Target, an L7Ae/L30e/S12e/Gadd45 family ribosomal protein from Candidatus Naiadarchaeales: MAKKEIGIDLEIRKAMKAKKIVFGKKQTEKALKQGKAKTIILSKACYYKDLVNSYAKLSGAEVVNYDGGPFKLATTCERKHAVNSITILK

Starting nanobody: QVQLVESGGGLVQAGDSLRLSCAASGRTDSLTIMGWFRQAPGKERERVASIWLDPGATDYADSVKGRFTISRDNAKRTLYLQMNTLKPEDTAVYYCAALDIDYNTYWGQGTQVTVSS

The predicted pose of the binder on its target:
């Protein structure tokens, strides 16, 4: 639980360095439909969780529920604006 | 509404090939992704393969990569699973699944595949 949260922050930072990360609903949908989505990380307040969970179930993408809201996720991603979701690309 | 009907299951020996079909009927124009799942006795249902109907991207579980191929016909009403080099571990009920644009999930009744050693 706490160790798992530490690990996900590291995965996010690795993906940022590799430039294999996209943000938000539209880019997540695009990545899913192109088969490029490896891991989708959802903030607590993400309003499109059902969409992501439904697509990931059939497509095989991993879904992680972030223990934090959109502003906490934005801080981890070094972004100014709220981040509802991020997608780590294959 | 979408109805899914699987066929092509049976009893085969290890190393054999088998092709499953899934006929889709009803409001199939709203479907976005289709796939095959399987469930062995006493185990959870697991994803085997999936295909996005547009643009056609596929994905496979690691246990079947290189042996199984998901595809669909030109009319896009039938989904196939070509299963080559079958192993006893592939024994399961195989289910066709589909998701529509409103995120409704549809399941077939399943077809039994039994692979004997």
């Amino acid at each position: 639980m706490a160790k798992k949260e530490i690990g996900i922050d590291l995965e996010i930072r690795k993906a940022m360095k590799a430039k294999k990360i996209v943000f938000g609903k539209k880019q997540t949908e695009k990545a899913l439909k192109q088969g490029k989505a490896k891991t989708i990380i959802l903030s607590k307040a993400c309003y499109y969780k059902d969409l992501v969970n439904s697509y990931a179930k059939l497509s095989g993408a991993e879904v992680v529920n972030y223990d934090g809201g959109p502003f906490k996720l934005a801080t981890t991603c070094e972004r100014k604006h709220a981040v509802n979701s991020i997608t780590i690309l294959k | 509404q979408v109805q899914l009907v699987e066929s092509g299951g049976g009893l085969v020996q290890a190393g054999d090939s088998l092709r499953l079909s899934c006929a889709a009927s009803g409001r199939t124009d709203s479907l976005t992704i289709m796939g095959w799942f399987r469930q062995a006795p006493g185990k959870e249902r697991e994803r085997v393969a999936s295909i996005w109907l547009d643009p056609g991207a596929t994905d496979y579980a690691d246990s079947v990569k290189g042996r199984f191929t998901i595809s669909r016909d030109n009319a896009k009403r039938t989904l196939y699973l070509q299963m080559n080099t079958l192993k006893p571990e592939d024994t399961a009920v195989y289910y066709c699944a589909a998701l529509d644009i409103d995120y409704n999930t549809y399941w077939g009744q399943g077809t039994q595949v039994t692979v004997s050693s």

The site comprised the target's helical residues Leu32 to Gln34, Leu51, Ser54, Tyr55 and Lys57 to Ser59, plus loop residues Gly35, Lys36, Gly60 and Lys90. Binder residues Ile33, Phe37, Arg47 and Ser50 initially surrounded target Leu58.

All structures and binding effects here were predicted, not measured. Numbering is sequential along each chain, and residues belong to the binder unless marked as the target's. Each mutant was compared with the template, the best design so far.

## Mutant 1

Thr32Arg (CDR1) with Ser50Pro (CDR2) was predicted to be strongly affinity-reducing. No reliable complex emerged. Ser50 had hydrogen-bonded to the backbone of target Leu58, which proline cannot do, although the bulky arginine may also have interfered.

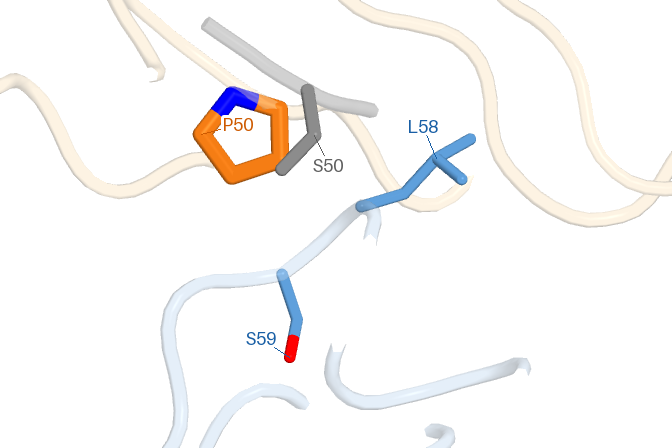
Ser50Pro near target Leu58 and Ser59, with the old side chain gray, the new one orange and target residues blue. These views use one predicted model apiece and draw its polar contacts as dashes; the text goes by what most predictions agree on, which may be fewer bonds.

## Mutant 2

Trp52Phe (CDR2) with Tyr103Arg (CDR3) appeared to improve predicted binding greatly, and became the template. Tryptophan had hydrogen-bonded to target Leu32's backbone and contacted target Lys33, Tyr55 and Ser59. The smaller phenylalanine lay against target Gln34, Gly35 and Ser59, perhaps suiting the flat surface at glycine. Arg103 kept target Leu51 and Tyr55 and added Ser54. Either mutation could have driven the gain.

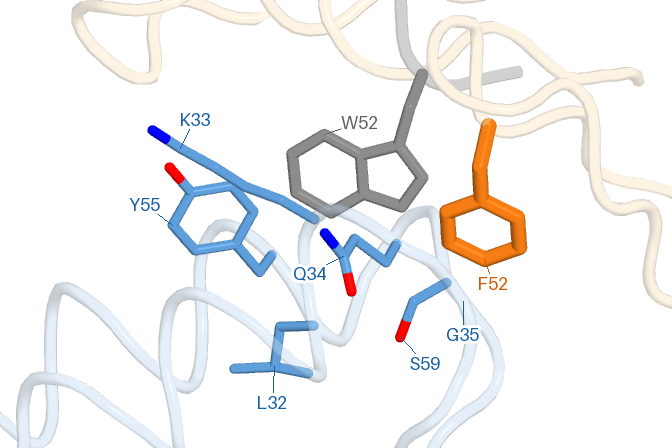
Trp52Phe beside target Leu32 to Gly35, Tyr55 and Ser59.

## Mutant 3

The CDR1 mutations Ile33Leu and Met34Leu severely compromised predicted affinity. Leu33 added target Ser59 to its Leu58 contact, while position 34 lost a marginal one. Phe37 left target Lys57 and Phe52 traded target Gln34 for Lys33, suggesting that altered side-chain shape had unsettled the neighbors.

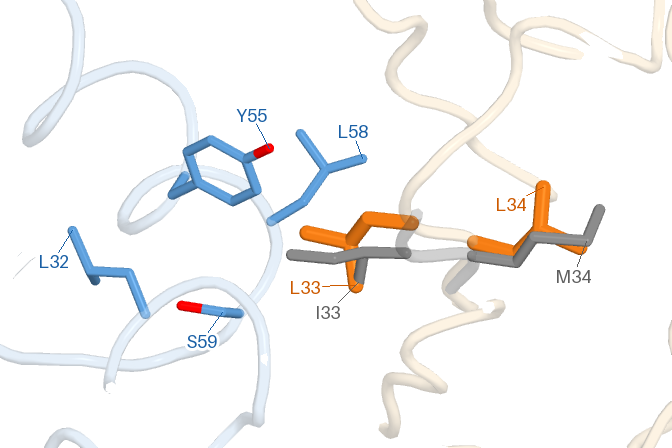
Ile33Leu and Met34Leu near target Tyr55, Leu58 and Ser59.

## Mutant 4

Phe52Tyr with Asp54Val, both in CDR2, was classified as strongly affinity-reducing in the predictions. Tyrosine hydrogen-bonded to target Ser59 but shifted from target Gln34 to Lys33, which valine only grazed. Asp59 lost its salt bridge to target Lys90, possibly outweighing the new bond.

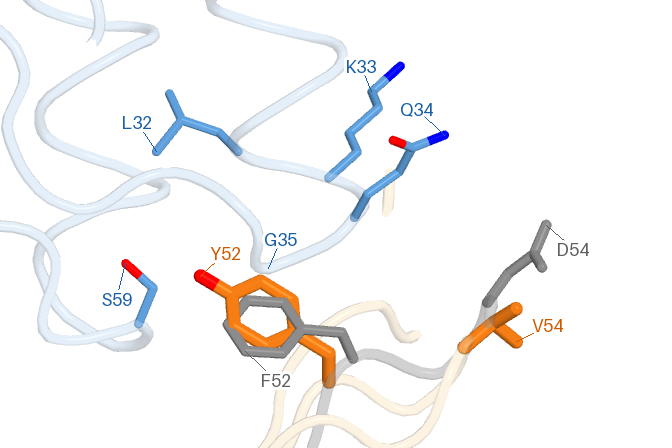
Phe52Tyr and Asp54Val near target Lys33, Gln34 and Ser59.

## Mutant 5

Phe52Met with Asp54Glu appeared to impair modelled binding badly. Methionine retained target Gly35 but exchanged target Gln34 and Ser59 for Lys33, while glutamate stayed peripheral. A flexible chain may have been a poor substitute for a flat ring.

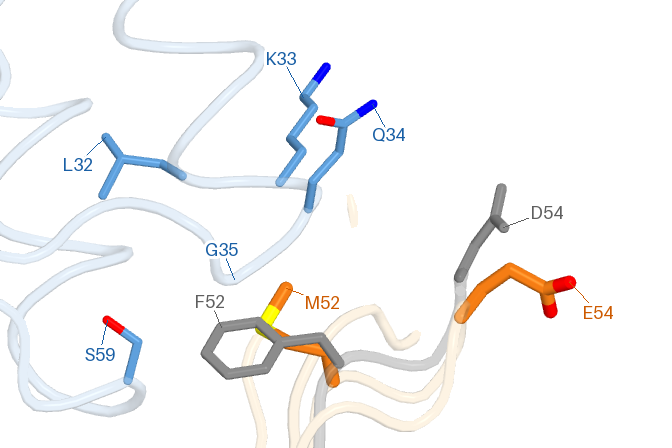
Phe52Met and Asp54Glu near target Lys33, Gly35 and Ser59.

## Mutant 6

The CDR3 mutations Arg103Ile and Thr105Val compromised predicted affinity. Arginine had spanned target Leu51, Ser54 and Tyr55, whereas the shorter isoleucine reached only the tyrosine. Val105's closer packing against target Leu58 apparently did not compensate.

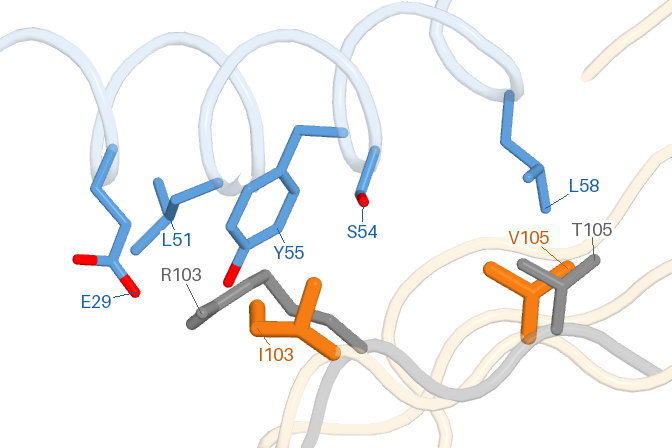
Arg103Ile and Thr105Val near target Leu51, Ser54, Tyr55 and Leu58.

## Mutant 7

Ile33Val with Ser50Asn was computed to be affinity-reducing. Valine added target Tyr55, but asparagine replaced serine's hydrogen bond to target Leu58 with simple packing. Framework Arg47 gained a bond to target Ser59's backbone while leaving Leu58 and Gly60, and Phe37 left target Lys57. The larger asparagine may have crowded this patch.

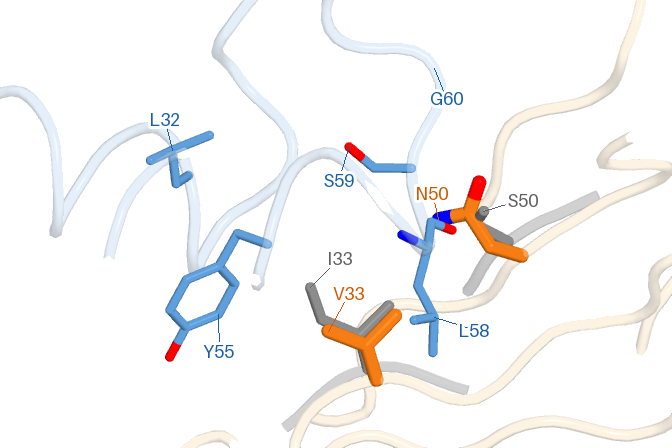
Ile33Val and Ser50Asn near target Tyr55, Leu58 and Ser59.

## Mutant 8

Gly35Ala (CDR1) with Leu99Ile (CDR3) appeared to weaken predicted binding sharply. Both new side chains pressed against target Leu58, position 99 traded target Tyr55 for Ser54, and Phe52 slid from target Gln34 toward Leu32 and Lys33. Extra bulk near the leucine may have displaced the binder.

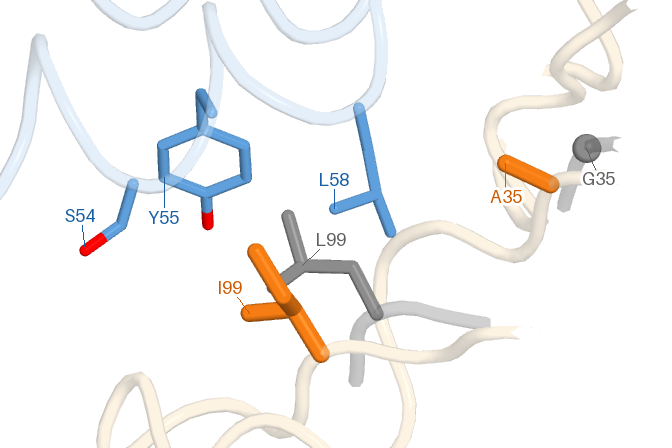
Leu99Ile and Gly35Ala near target Ser54, Tyr55 and Leu58.

## Mutant 9

The Phe52Trp and Ala97Glu mutations cut predicted affinity drastically. The binder's position became uncertain. Tryptophan had been accommodated in the starting design, so the likelier cause was the charge introduced in CDR3, where alanine had grazed hydrophobic target Leu58.

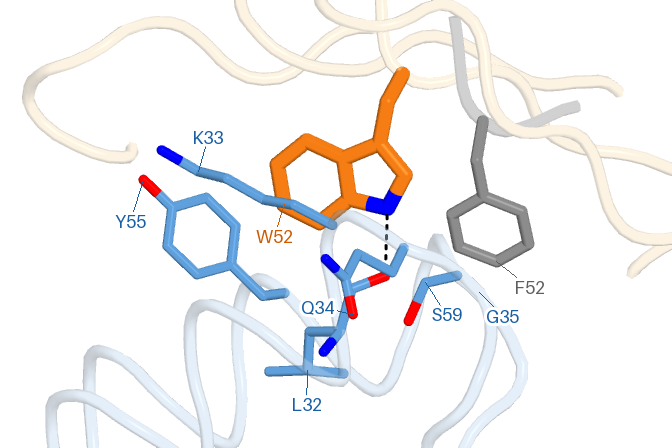
Phe52Trp beside target Leu32 to Gly35, Tyr55 and Ser59.

## Mutant 10

Phe52Gly with Pro55Thr, both in CDR2, was predicted to be strongly affinity-reducing. No dependable binding mode was found. Glycine removed the ring covering target Gln34, Gly35 and Ser59, a plausible cause, though the proline touching target Gln34 was also gone.

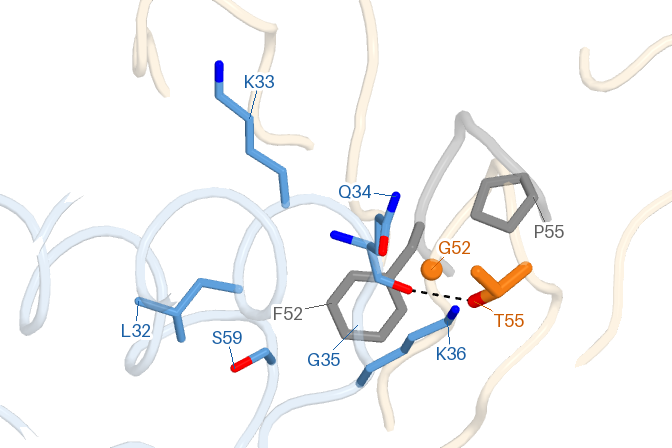
Phe52Gly and Pro55Thr near target Gln34, Gly35 and Ser59.

## Mutant 11

Thr32Val (CDR1) with Ala57Arg (CDR2) appeared to improve predicted binding, and became the template. Both original residues had scarcely met the target. Valine now contacted target Lys33, while arginine hydrogen-bonded to target Gln34's backbone and lay along Gly35 and Lys36. Together they seemed to widen the interface without disrupting it.

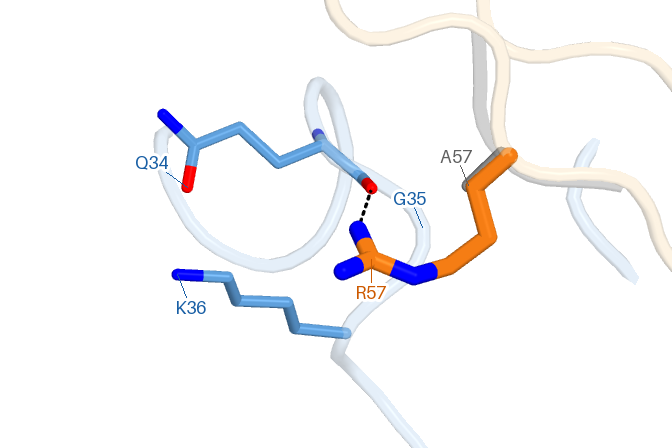
Ala57Arg beside target Gln34, Gly35 and Lys36.

## Mutant 12

The Asp54Glu (CDR2) and Asp102Asn (CDR3) mutations essentially spared predicted affinity. Either acid at 54 only brushed target Lys33 and Gln34, and position 102 made no lasting contact. This tolerance suggested that methionine had caused mutant 5's loss.

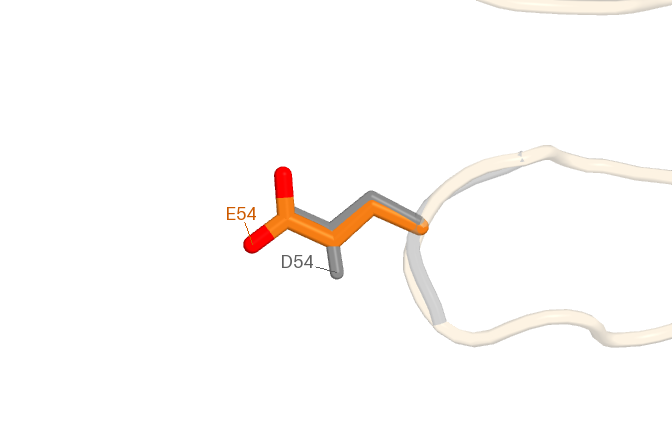
Asp54Glu, with no target residue close enough to be drawn.

## Mutant 13

Arg57Lys with Asp59Tyr, both in CDR2, was computed to be strongly affinity-reducing. Lysine kept arginine's charge but not its packing or its bond to target Gln34. Uncharged tyrosine forfeited the salt bridge to target Lys90. Both losses probably mattered.

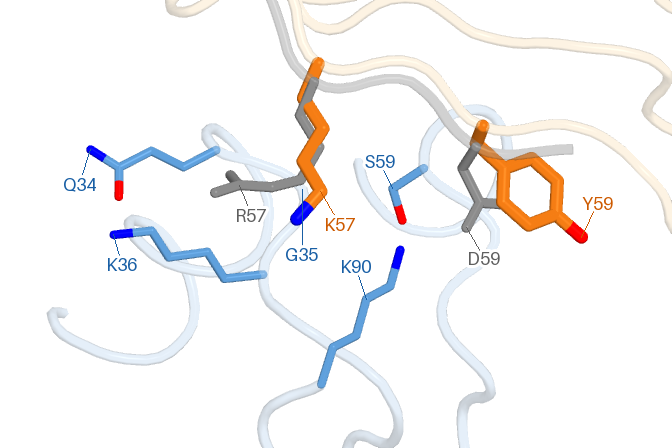
Arg57Lys and Asp59Tyr near target Gln34, Lys36 and Lys90.

## Mutant 14

Phe52Leu with Ala97Pro appeared to impair modelled binding severely. Leucine only skimmed the target surface that phenylalanine had covered, and Arg103 lost target Tyr55. Proline remained marginal to target Leu58 but may have distorted the base of CDR3.

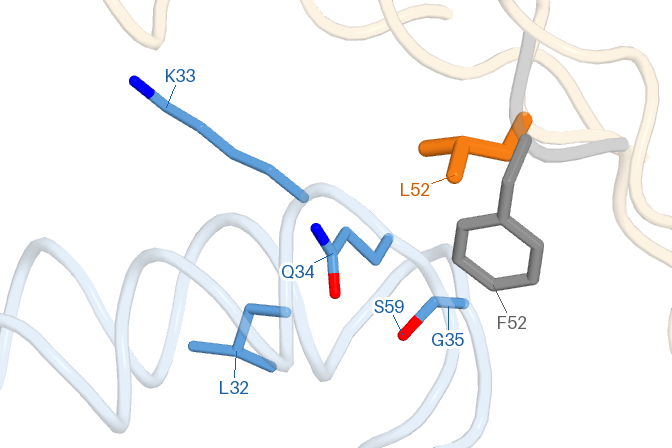
Phe52Leu near target Gln34, Gly35 and Ser59.

## Mutant 15

The Ile33Glu and Asp54Leu mutations greatly lowered predicted affinity. The complex could not be modelled reliably. Asp54 had been peripheral, so replacing a hydrophobic partner of target Leu58 with a charge was the more probable cause.

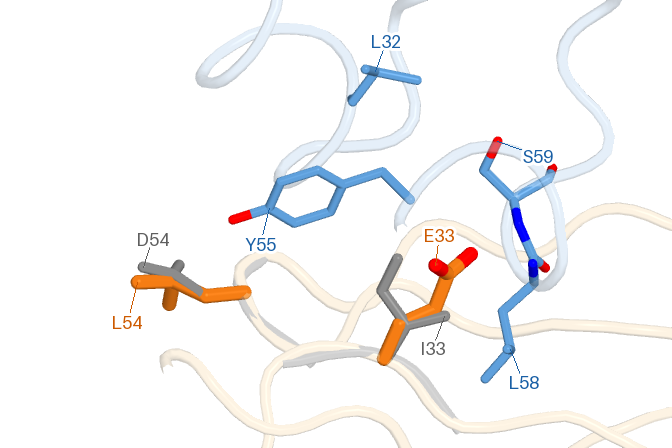
Ile33Glu and Asp54Leu, laid onto the template's pose, with target Leu32, Tyr55, Leu58 and Ser59.

## Mutant 16

Val32Thr with Phe52Tyr was predicted to be strongly affinity-reducing. Threonine lost target Lys33. Tyrosine kept phenylalanine's contacts and hydrogen-bonded to target Gly60's backbone, while Arg47 traded that glycine for a bond to target Ser59. These contacts did not explain so large a loss.

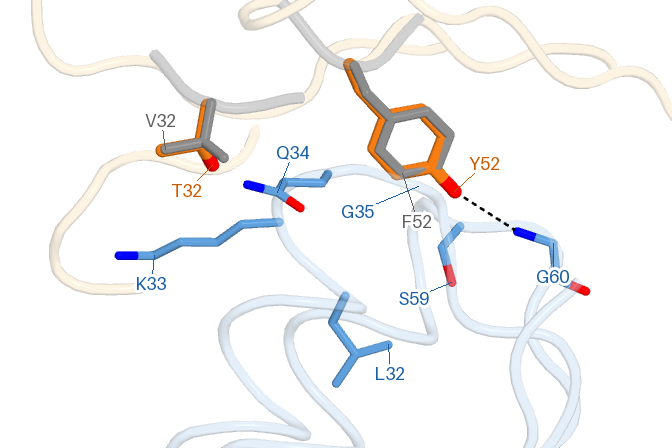
Phe52Tyr and Val32Thr near target Lys33, Ser59 and Gly60.

## Mutant 17

Asp59Gly with Leu99Thr appeared to impair predicted binding. Glycine abolished the salt bridge to target Lys90. Threonine still touched target Tyr55, though with less hydrophobic surface to offer, and Ala97's new contact with target Leu58 apparently fell short of compensating.

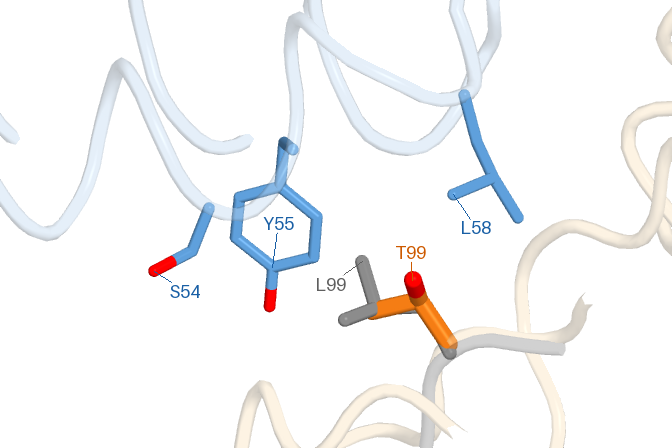
Leu99Thr near target Ser54, Tyr55 and Leu58.

## Mutant 18

The Phe52Glu and Leu99Asn mutations severely compromised predicted affinity. No credible arrangement remained. Two hydrophobic side chains, facing target Gly35 and Tyr55 respectively, had become polar, probably making both costly to bury.

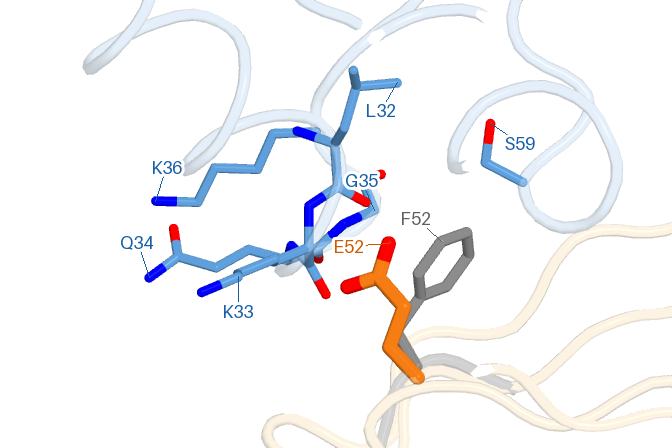
Phe52Glu, laid onto the template's pose, near target Gln34, Gly35 and Ser59.

## Mutant 19

Met34Leu (CDR1) with Pro55Thr (CDR2) was computed to be affinity-enhancing, and became the template. Leu34 stayed marginal to target Leu58. Threonine, a hydrogen-bond donor unlike proline, packed against target Gln34 and bonded to its backbone. Asp54 also bonded to that glutamine, although Arg57 lost its own bond, and Leu99 gained target Leu58. In hindsight, Ile33Leu and Phe52Gly were the likelier liabilities in mutants 3 and 10.

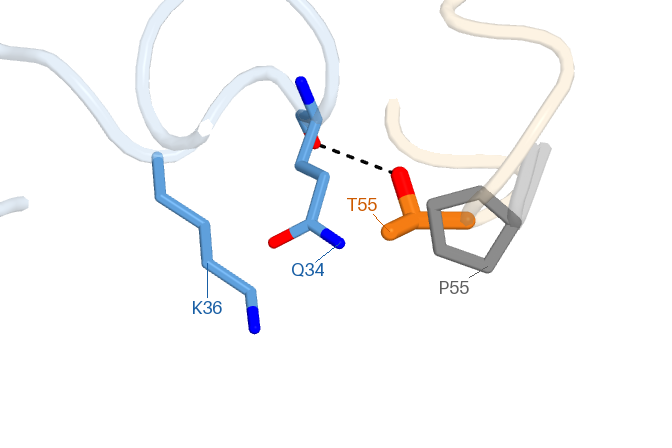
Pro55Thr beside target Gln34 and Lys36.

## The final design

Mutant 19 was best overall, with a confidently modelled interface and far stronger predicted binding than the start. It carried Thr32Val, Met34Leu, Trp52Phe, Pro55Thr, Ala57Arg and Tyr103Arg.

Final sequence: QVQLVESGGGLVQAGDSLRLSCAASGRTDSLVILGWFRQAPGKERERVASIFLDTGRTDYADSVKGRFTISRDNAKRTLYLQMNTLKPEDTAVYYCAALDIDRNTYWGQGTQVTVSS

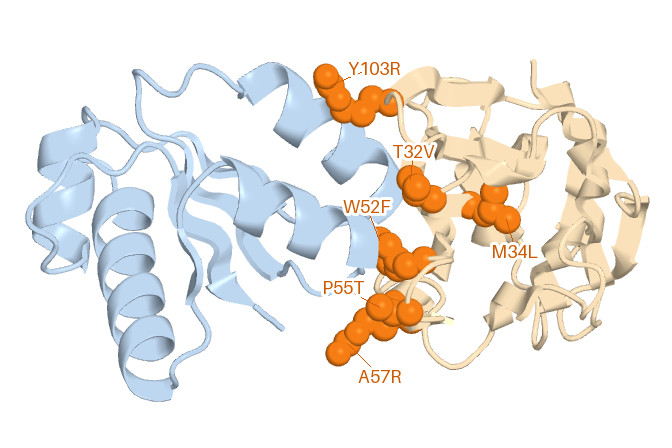
The final complex, with the target pale blue, the binder pale orange and side chains that differ from the start as orange spheres.

## What the predictions favored

Because mutations came in pairs, these preferences remain inferences. Around target Leu58, the predictions favored hydrophobic Ile33, Phe37 and Leu99, with Arg47 alongside, small residues at 35 and 97, and Ser50 bonding to the target backbone. Framework Phe37 and Trp107 covered target Lys57, while long Arg103 spanned target Leu51, Ser54 and Tyr55.

Target Gln34 to Lys36 was best served by a flat phenylalanine at 52, hydrogen-bonding Asp54 and Thr55, and far-reaching Arg57. Target Lys90 called for an acid at 59.

The predictions argued against placing charges at 33 or 97, crowding target Leu58, shortening residue 103, losing the salt bridge or replacing Phe52. Even tyrosine, with its extra hydrogen bond, appeared there only in much poorer mutants.